The flagellar protein FliS from Veillonellaceae presents a binder with mixed chemistry. Greasy, flexible methionines line its helices, with charged side chains close by and an acidic loop at one edge. A partner has to cover the nonpolar surface without stranding those charges away from water.

The target sequence: MTGQLQRNRSVSKDTERRKAMNTMYDAVMKMEQLLGVYERLIDDLAGYMKENGIDYTNDDSVHPAIMLYSEAGRIYSRLLRTRKMEDLLRMEGEYNLMNGMVNEMKAGAWANLSGEDVSRKVM

The starting design, a helical minibinder of 63 residues: MSRPSFADEIIEYFRKVARASGSPDGEELEILLDELQRARRAGDKAEYRRVFRRVARVYDRLD

Predicted structure:
């Protein structure tokens, strides 16, 4: 009687620990996946700025790519310290939103955010 | 019917970033983004540049 109950508690503890390790493993794998897509996004933004002569160190540079590049970098740094799946899923949603904005910018939608062309904003 | 411009989308995105910070810098950033929007809509290029640089500086202080 007593030995069987102790064995059952030991099996339950092993099961609980195994579930916790699997949850942690899934979160680490998701975090590594997101690091990869953000690295590509950051590279895409850097390439876009280089191709378009946008120098983020120039005080006169007001292109939205500069802000997006900085934000992607901030998210990447936060991602390195994120371990909870719910937080990672939220950051995945953030990636989808930012990637969409970057794609719109590359397609020529950005023209009216620079101070040089604000008058092009029409209804 | 006109759709929200891409510039509106970008400014709203960073307004949400500012609001999520919950800090005095975030509150300052929200104010500056409103100023940036007004300068953009008015076609005031000098004001837009001046405010954009303030936006970028306050943004860099967000953690």
């Amino acid at each position: 009687m007593t030995g069987q109950l102790q064995r059952n508690r030991s099996v339950s503890k092993d099961t609980e620990r195994r579930k916790a390790m699997n949850t942690m493993y899934d979160a680490v794998m998701k975090m590594e996946q997101l690091l990869g897509v953000y690295e590509r996004l950051i590279d895409d933004l850097a390439g876009y700025m280089k191709e378009n002569g946008i120098d983020y160190t120039n005080d006169d540079s007001v292109h939205p790519a500069i802000m997006l590049y900085s934000e992607a970098g901030r998210i990447y740094s936060r991602l390195l310290r994120t371990r909870k799946m719910e937080d990672l899923l939220r950051m995945e949603g953030e990636y989808n939103l930012m990637n969409g904005m970057v794609n719109e910018m590359k397609a020529g939608a950005w023209a009216n955010l620079s101070g040089e062309d604000v008058s092009r904003k029409v209804m | 019917m006109s759709r929200p411009s891409f510039a509106d989308e970008i400014i709203e995105y960073f307004r949400k970033v500012a609001r999520a910070s919950g800090s005095p810098d975030g509150e300052e950033l929200e104010i500056l983004l409103d100023e940036l929007q007004r300068a953009r809509r008015a076609g005031d290029k000098a004001e837009y540049r001046r405010v954009f640089r303030r936006v970028a500086r306050v943004y860099d202080r967000l953690d």

All structures and outcomes here are computed rather than measured, so real binding may differ. Each mutant is made from the best design so far, called the reference, and its mutations carry forward only if it takes over that role.

## Mutant 1: Glu9 and Phe52

The binder's glutamate 9 changes to proline and phenylalanine 52 to leucine. Glu9, in helix 1, sits near the like-charged Glu104 of FliS, while Phe52, in helix 3, rests on the target's Val62, His63 and Met67.

Predicted binding worsens, and no reliable pose emerges. Proline may disrupt the helix, or leucine may cover too little surface.

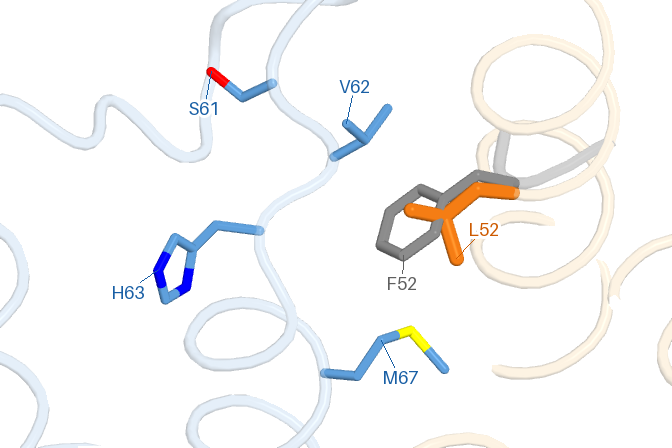
Phenylalanine 52 to leucine, overlaid on the reference pose, with the old side chain gray, the new one orange and target Val62, His63 and Met67 blue. Each close-up shows one of several predicted models, with close polar atoms joined by dashes; the discussion ignores those that don't recur across predictions.

## Mutant 2: Tyr13, Phe52 and Arg53

This mutant takes tyrosine 13 to glycine, phenylalanine 52 to threonine and arginine 53 to tyrosine. Tyr13, in helix 1, lies against target Glu71, Leu97, Met98 and Met101. Phe52 covers the target's Val62 patch, and Arg53 grazes its Asp59.

The result is likely a looser binder, with no dependable placement. Removing two aromatic rings from the interface is a plausible cause.

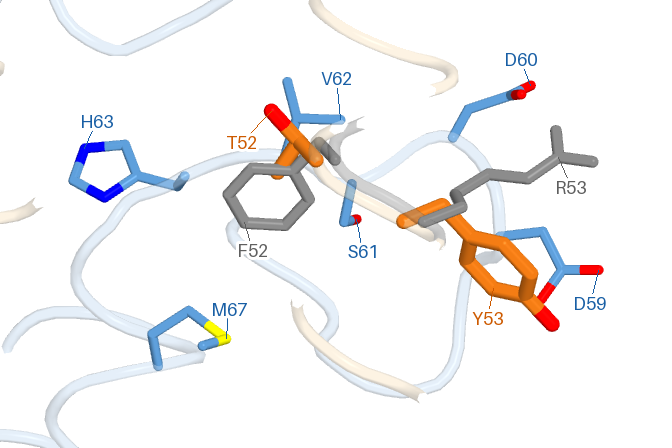
Phenylalanine 52 to threonine and arginine 53 to tyrosine, overlaid near target Asp59, Val62, His63 and Met67.

## Mutant 3: Phe6

The only mutation is phenylalanine 6 to alanine, removing a helix 1 ring that touches target Met101, Met105 and Ala109.

Modelled recognition is about the same, so the reference stays. Ala6 only brushes target Glu104 and Ala109, but Tyr13 gains a hydrogen bond to target Glu71, and Arg53 bonds to the target's Asp59 backbone and Asp60 carboxylate. These gains may offset the lost packing.

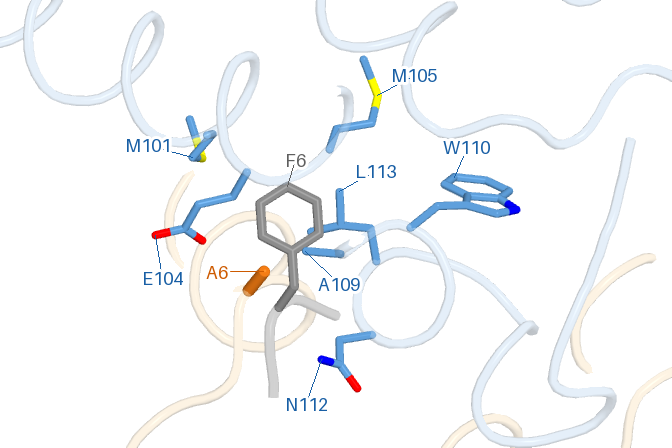
Phenylalanine 6 to alanine beside target Met101, Glu104, Met105 and Ala109.

## Mutant 4: Ile10 and Phe14

In helix 1, isoleucine 10 goes to valine and phenylalanine 14 to valine. Ile10 meets target Pro64, Leu68 and Met101, and Phe14 meets target Met67, Leu68 and Glu71.

The computed verdict is a loss, and the pose is uncertain. Shrinking two neighbours at once may leave the surface around target Leu68 poorly covered.

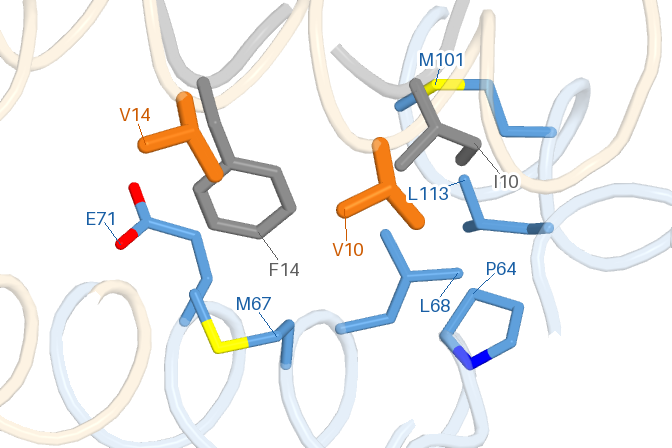
Isoleucine 10 and phenylalanine 14 to valine, overlaid near target Pro64, Met67 and Leu68.

## Mutant 5: Phe6, Lys45 and Phe52

Here phenylalanine 6 changes to lysine, lysine 45 to glutamate and phenylalanine 52 to leucine. The rings cover the target's Met101 and Val62 patches respectively, and Lys45 reaches from helix 3 to target Glu116.

The expected effect on binding is negative, with no trustworthy pose. Leu52 is again a suspect, though the new charges could also contribute.

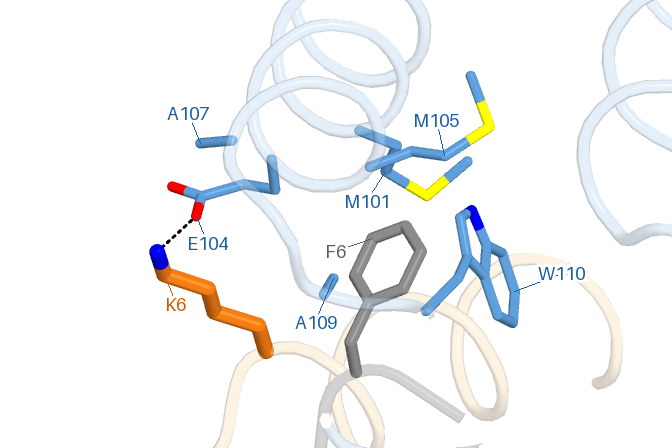
Phenylalanine 6 to lysine beside target Met101, Glu104 and Met105.

## Mutant 6: Tyr59

Tyrosine 59 to isoleucine alters helix 3, where the ring contacts target Met67, Ser70, Glu71 and Arg74 and hydrogen bonds to Glu71's side chain and backbone.

Binding is predicted to worsen, and the binder cannot be placed with confidence. Isoleucine's short, branched side chain may fit this spot poorly.

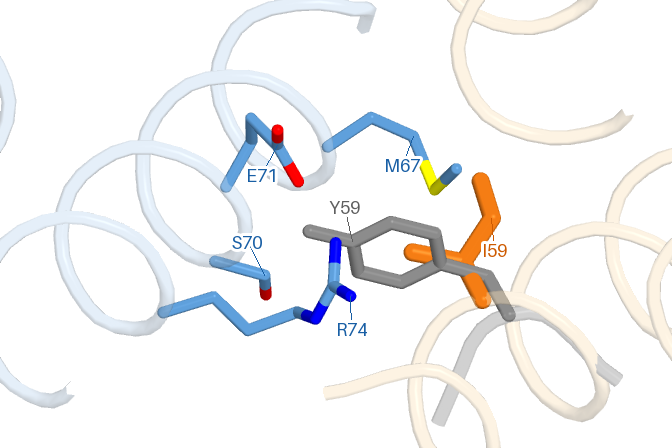
Tyrosine 59 to isoleucine, overlaid near target Met67, Ser70, Glu71 and Arg74.

## Mutant 7: Ser5, Phe6 and Arg40

The mutations are serine 5 to aspartate, phenylalanine 6 to isoleucine and arginine 40 to phenylalanine. Phe6 sits on the target's Met101 patch, while Ser5, in a loop, and Arg40, in helix 2, make no lasting contact with FliS.

This is likely a far tighter binder, and it becomes the reference. Ile6 nestles against target Met101, Glu104 and Ala109, Phe40 reaches target Leu113, and Arg49 hydrogen bonds to the target's Asp60 backbone. Asp5 has no steady partner on FliS but might stabilize the start of helix 1. The credit cannot be divided among the three.

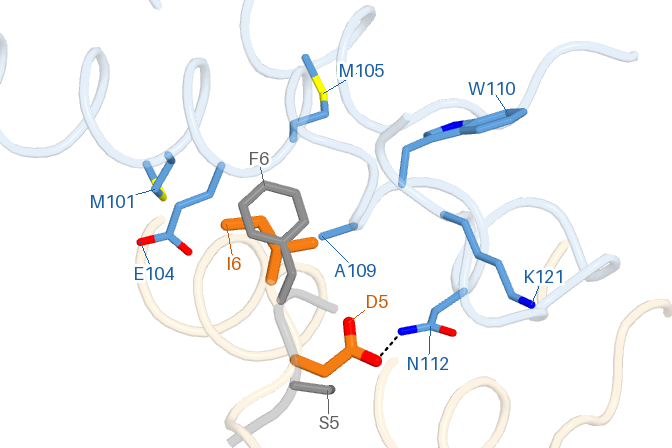
Phenylalanine 6 to isoleucine and serine 5 to aspartate, with target Met101, Glu104 and Ala109.

## Mutant 8: Glu9 and Phe14

Glutamate 9 to histidine comes with phenylalanine 14 to glutamate. Glu9 now touches target Met101, near Glu104, and Phe14 still covers target Met67, Leu68 and Glu71.

Predicted recognition is far poorer, leaving no clear pose. A carboxylate between nonpolar residues and the target's Glu71 is probably costly, although His9 may share the blame.

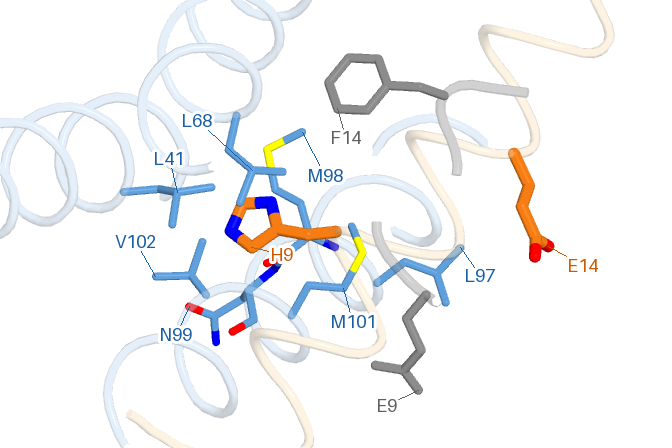
Glutamate 9 to histidine and phenylalanine 14 to glutamate, overlaid near target Leu68, Met98 and Met101.

## Mutant 9: Tyr13

Tyrosine 13 to glycine now appears alone, removing the ring that lies on target Glu71, Met98 and Met101.

The modelled verdict is a large loss, without a credible pose. Glycine presumably leaves the methionines uncovered and may also loosen helix 1.

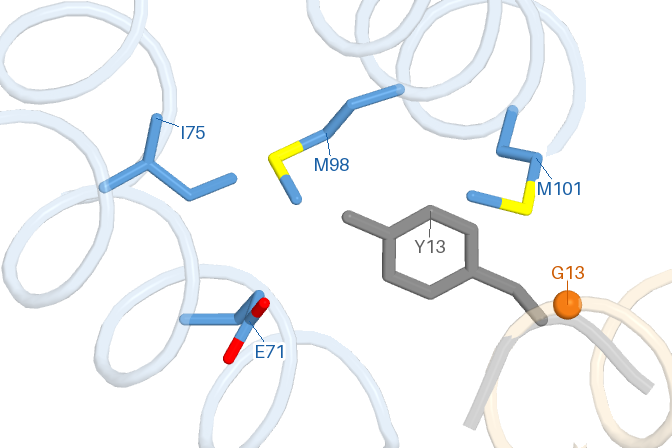
Tyrosine 13 to glycine, overlaid near target Glu71, Met98 and Met101.

## Mutant 10: Ala56

Alanine 56 to glutamine lengthens a helix 3 side chain that hardly reaches target Met67.

The predicted effect is positive, making this the new reference. Gln56 settles against Met67, and the binder's Tyr13 gains a hydrogen bond to target Glu71. The extra length probably fills space that alanine leaves open.

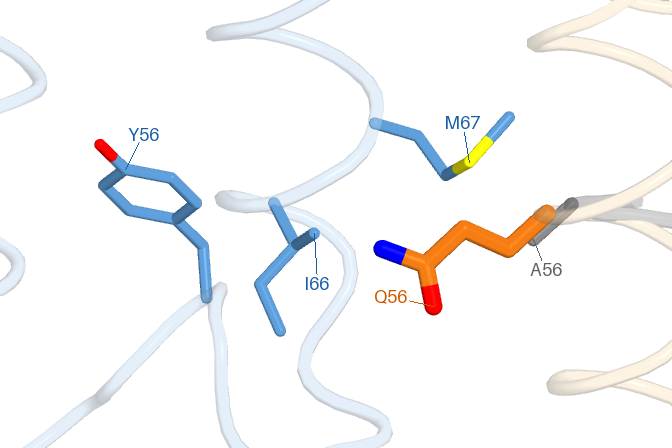
Alanine 56 to glutamine beside target Tyr56, Ile66 and Met67.

## Mutant 11: Phe14 and Tyr59

Phenylalanine 14 changes to valine and tyrosine 59 to methionine. Both rings touch target Met67 and Glu71, with Tyr59 hydrogen bonding to the latter.

Computed binding improves, and both mutations carry forward. Val14 only skims target Met67, but Met59, Ile10 and Leu36 gather around it, and Val17 meets target Glu71. Tyr13 leaves that glutamate, and Gln56 leaves the methionine. Smaller side chains may let the binder reseat. Val14 also appears in mutant 4, so its effect may depend on its neighbours.

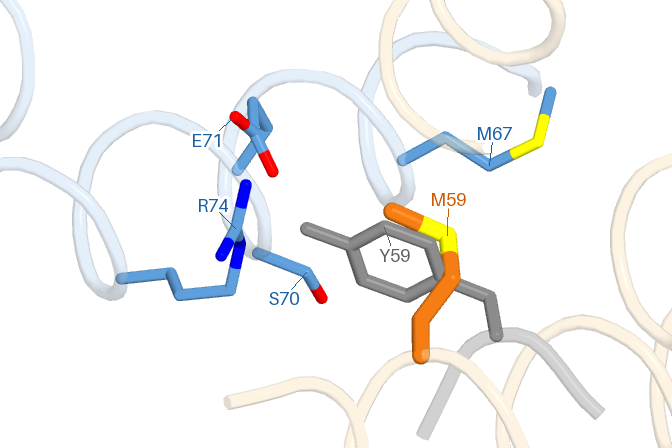
Tyrosine 59 to methionine beside target Met67, Ser70, Glu71 and Arg74.

## Mutant 12: Ile10, Leu36 and Gln56

This mutant combines isoleucine 10 to leucine, leucine 36 to methionine and glutamine 56 to arginine. Ile10 touches target Pro64, Met67 and Leu68, Leu36 reaches the same methionine from helix 2, and Gln56 hydrogen bonds to the target's Tyr56 backbone.

The prediction is a far looser binder. The new residues keep those contacts, with Leu10 adding target Met101 and Arg56 adding target Asn58, Ser61 and Ile66. However, Tyr48 loses target Val62 and Phe52 loses target Ile66, so the additions may displace more valuable interactions.

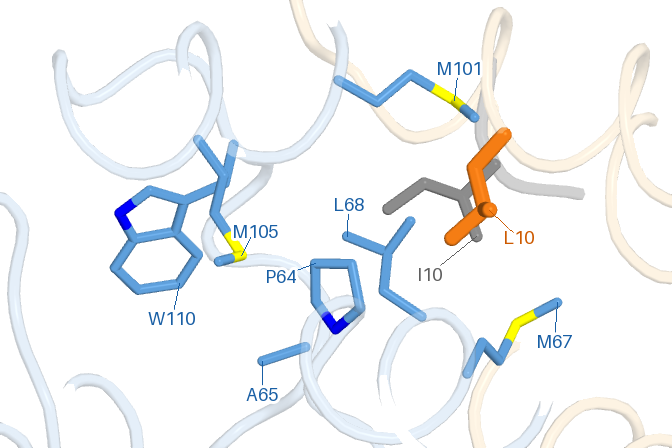
Isoleucine 10 to leucine among target Pro64, Met67, Leu68 and Met101.

## Mutant 13: Ile6, Lys45 and Asp63

Isoleucine 6 goes to leucine, lysine 45 to glutamate and aspartate 63 to tyrosine. Ile6 contacts target Met101, Glu104, Met105 and Trp110, Lys45 grazes target Val122, and the terminal Asp63 hydrogen bonds through its backbone to target Arg74.

Expected recognition is much poorer. Leu6 keeps the same partners, Glu45 has no steady one, and Tyr63 engages target Ser70 and Arg74. Ile10 and Val17 lose target Met67 and Glu71 respectively, suggesting a shift in helix 1, but the contacts single out no culprit.

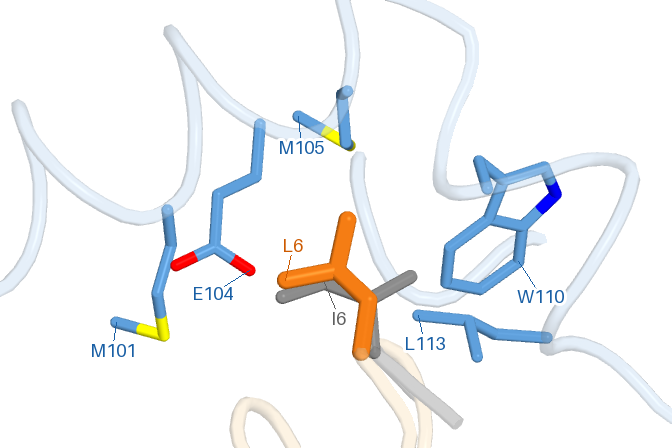
Isoleucine 6 to leucine beside target Met101, Met105 and Trp110.

## Mutant 14: Phe52

Phenylalanine 52 to isoleucine replaces the ring that now spans target Val62, His63, Ile66 and Met67.

The computed verdict is a heavy loss, and the pose is unresolved. Hydrophobicity alone seems insufficient here, and the ring's size and flat shape probably matter.

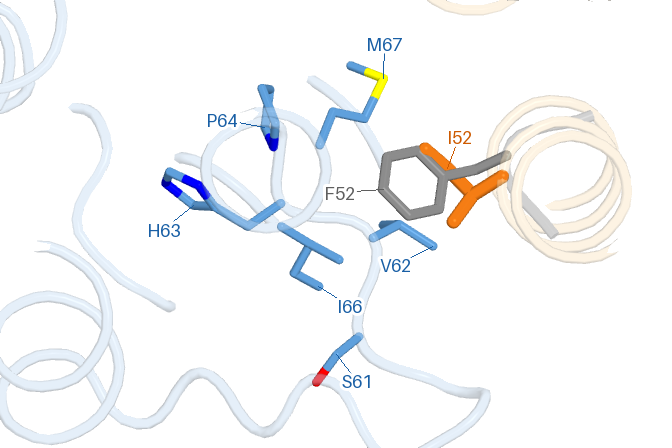
Phenylalanine 52 to isoleucine, overlaid near target Val62, His63, Ile66 and Met67.

## Mutant 15: Ala7 and Phe52

Alanine 7 to histidine accompanies phenylalanine 52 to arginine. Ala7, in helix 1, lies against target Trp110, and Phe52 occupies its usual patch.

The modelled effect is strongly negative, with no convincing placement. Arginine would bring charge onto a largely nonpolar surface, and histidine may crowd the tryptophan.

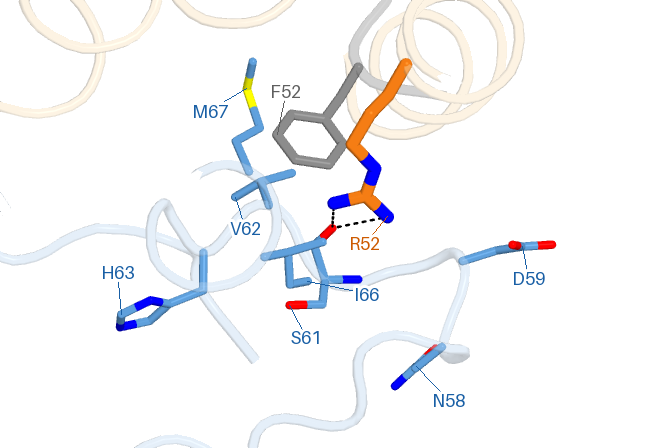
Phenylalanine 52 to arginine beside target Val62, His63, Ile66 and Met67.

## Mutant 16: Val17

Valine 17 to isoleucine adds a carbon to a helix 1 residue that touches target Glu71.

Predicted binding worsens. Ile17 keeps that contact, while the binder's Asp63 loses its hydrogen bond to target Arg74. The local contacts do not explain the drop.

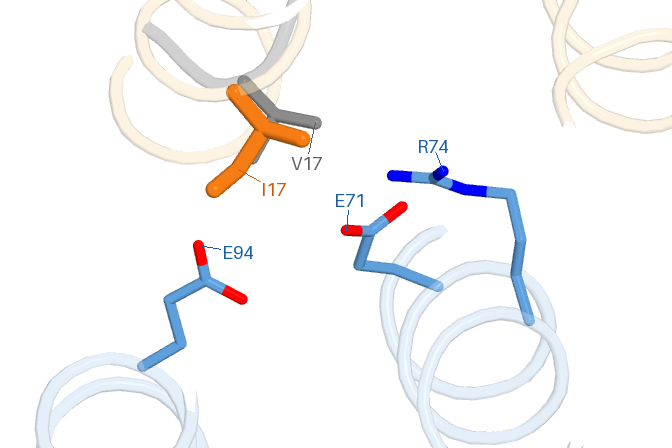
Valine 17 to isoleucine beside target Glu71, Arg74 and Glu94.

## What FliS asks of a binder

The best design is mutant 11, predicted to bind far better than the start. It carries Asp5, Ile6, Val14, Phe40, Gln56 and Met59.

Its sequence: MSRPDIADEIIEYVRKVARASGSPDGEELEILLDELQRAFRAGDKAEYRRVFRRVQRVMDRLD

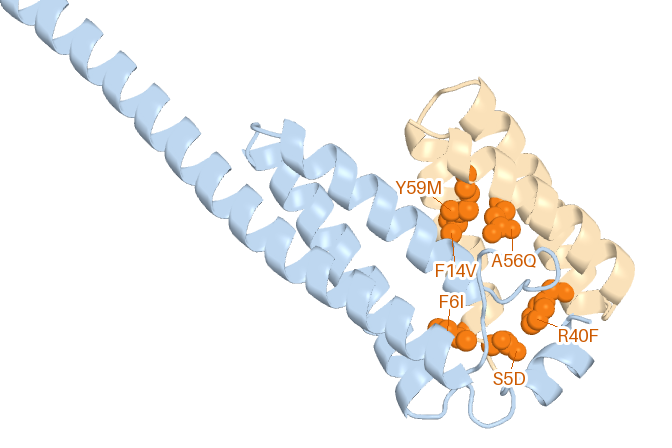
The final complex, with FliS pale blue, the binder pale orange and side chains changed from the start as orange spheres.

The predictions favor two aromatic anchors on the binder: Tyr13 against target Leu68, Leu97, Met98 and Met101, and Phe52 against target Val62, His63, Ile66 and Met67. Around them, they favor nonpolar side chains without rings, with Ile10, Leu36 and Met59 surrounding target Met67, Ile6 and Ala7 meeting target Trp110, and Val17 beside target Glu71.

At the rim, the favored design uses polar groups. Its Tyr48 and Gln56 hydrogen bond to the target's backbone, Arg49 forms a salt bridge with target Asp60, and the Asp63 backbone holds target Arg74.

The predictions argue against stripping either anchor or placing isoleucine at 17 or 59 and, less certainly, against putting charges on the nonpolar patches. They also suggest judging the interface as a whole, since a mutant can add contacts in one place while undoing better ones elsewhere.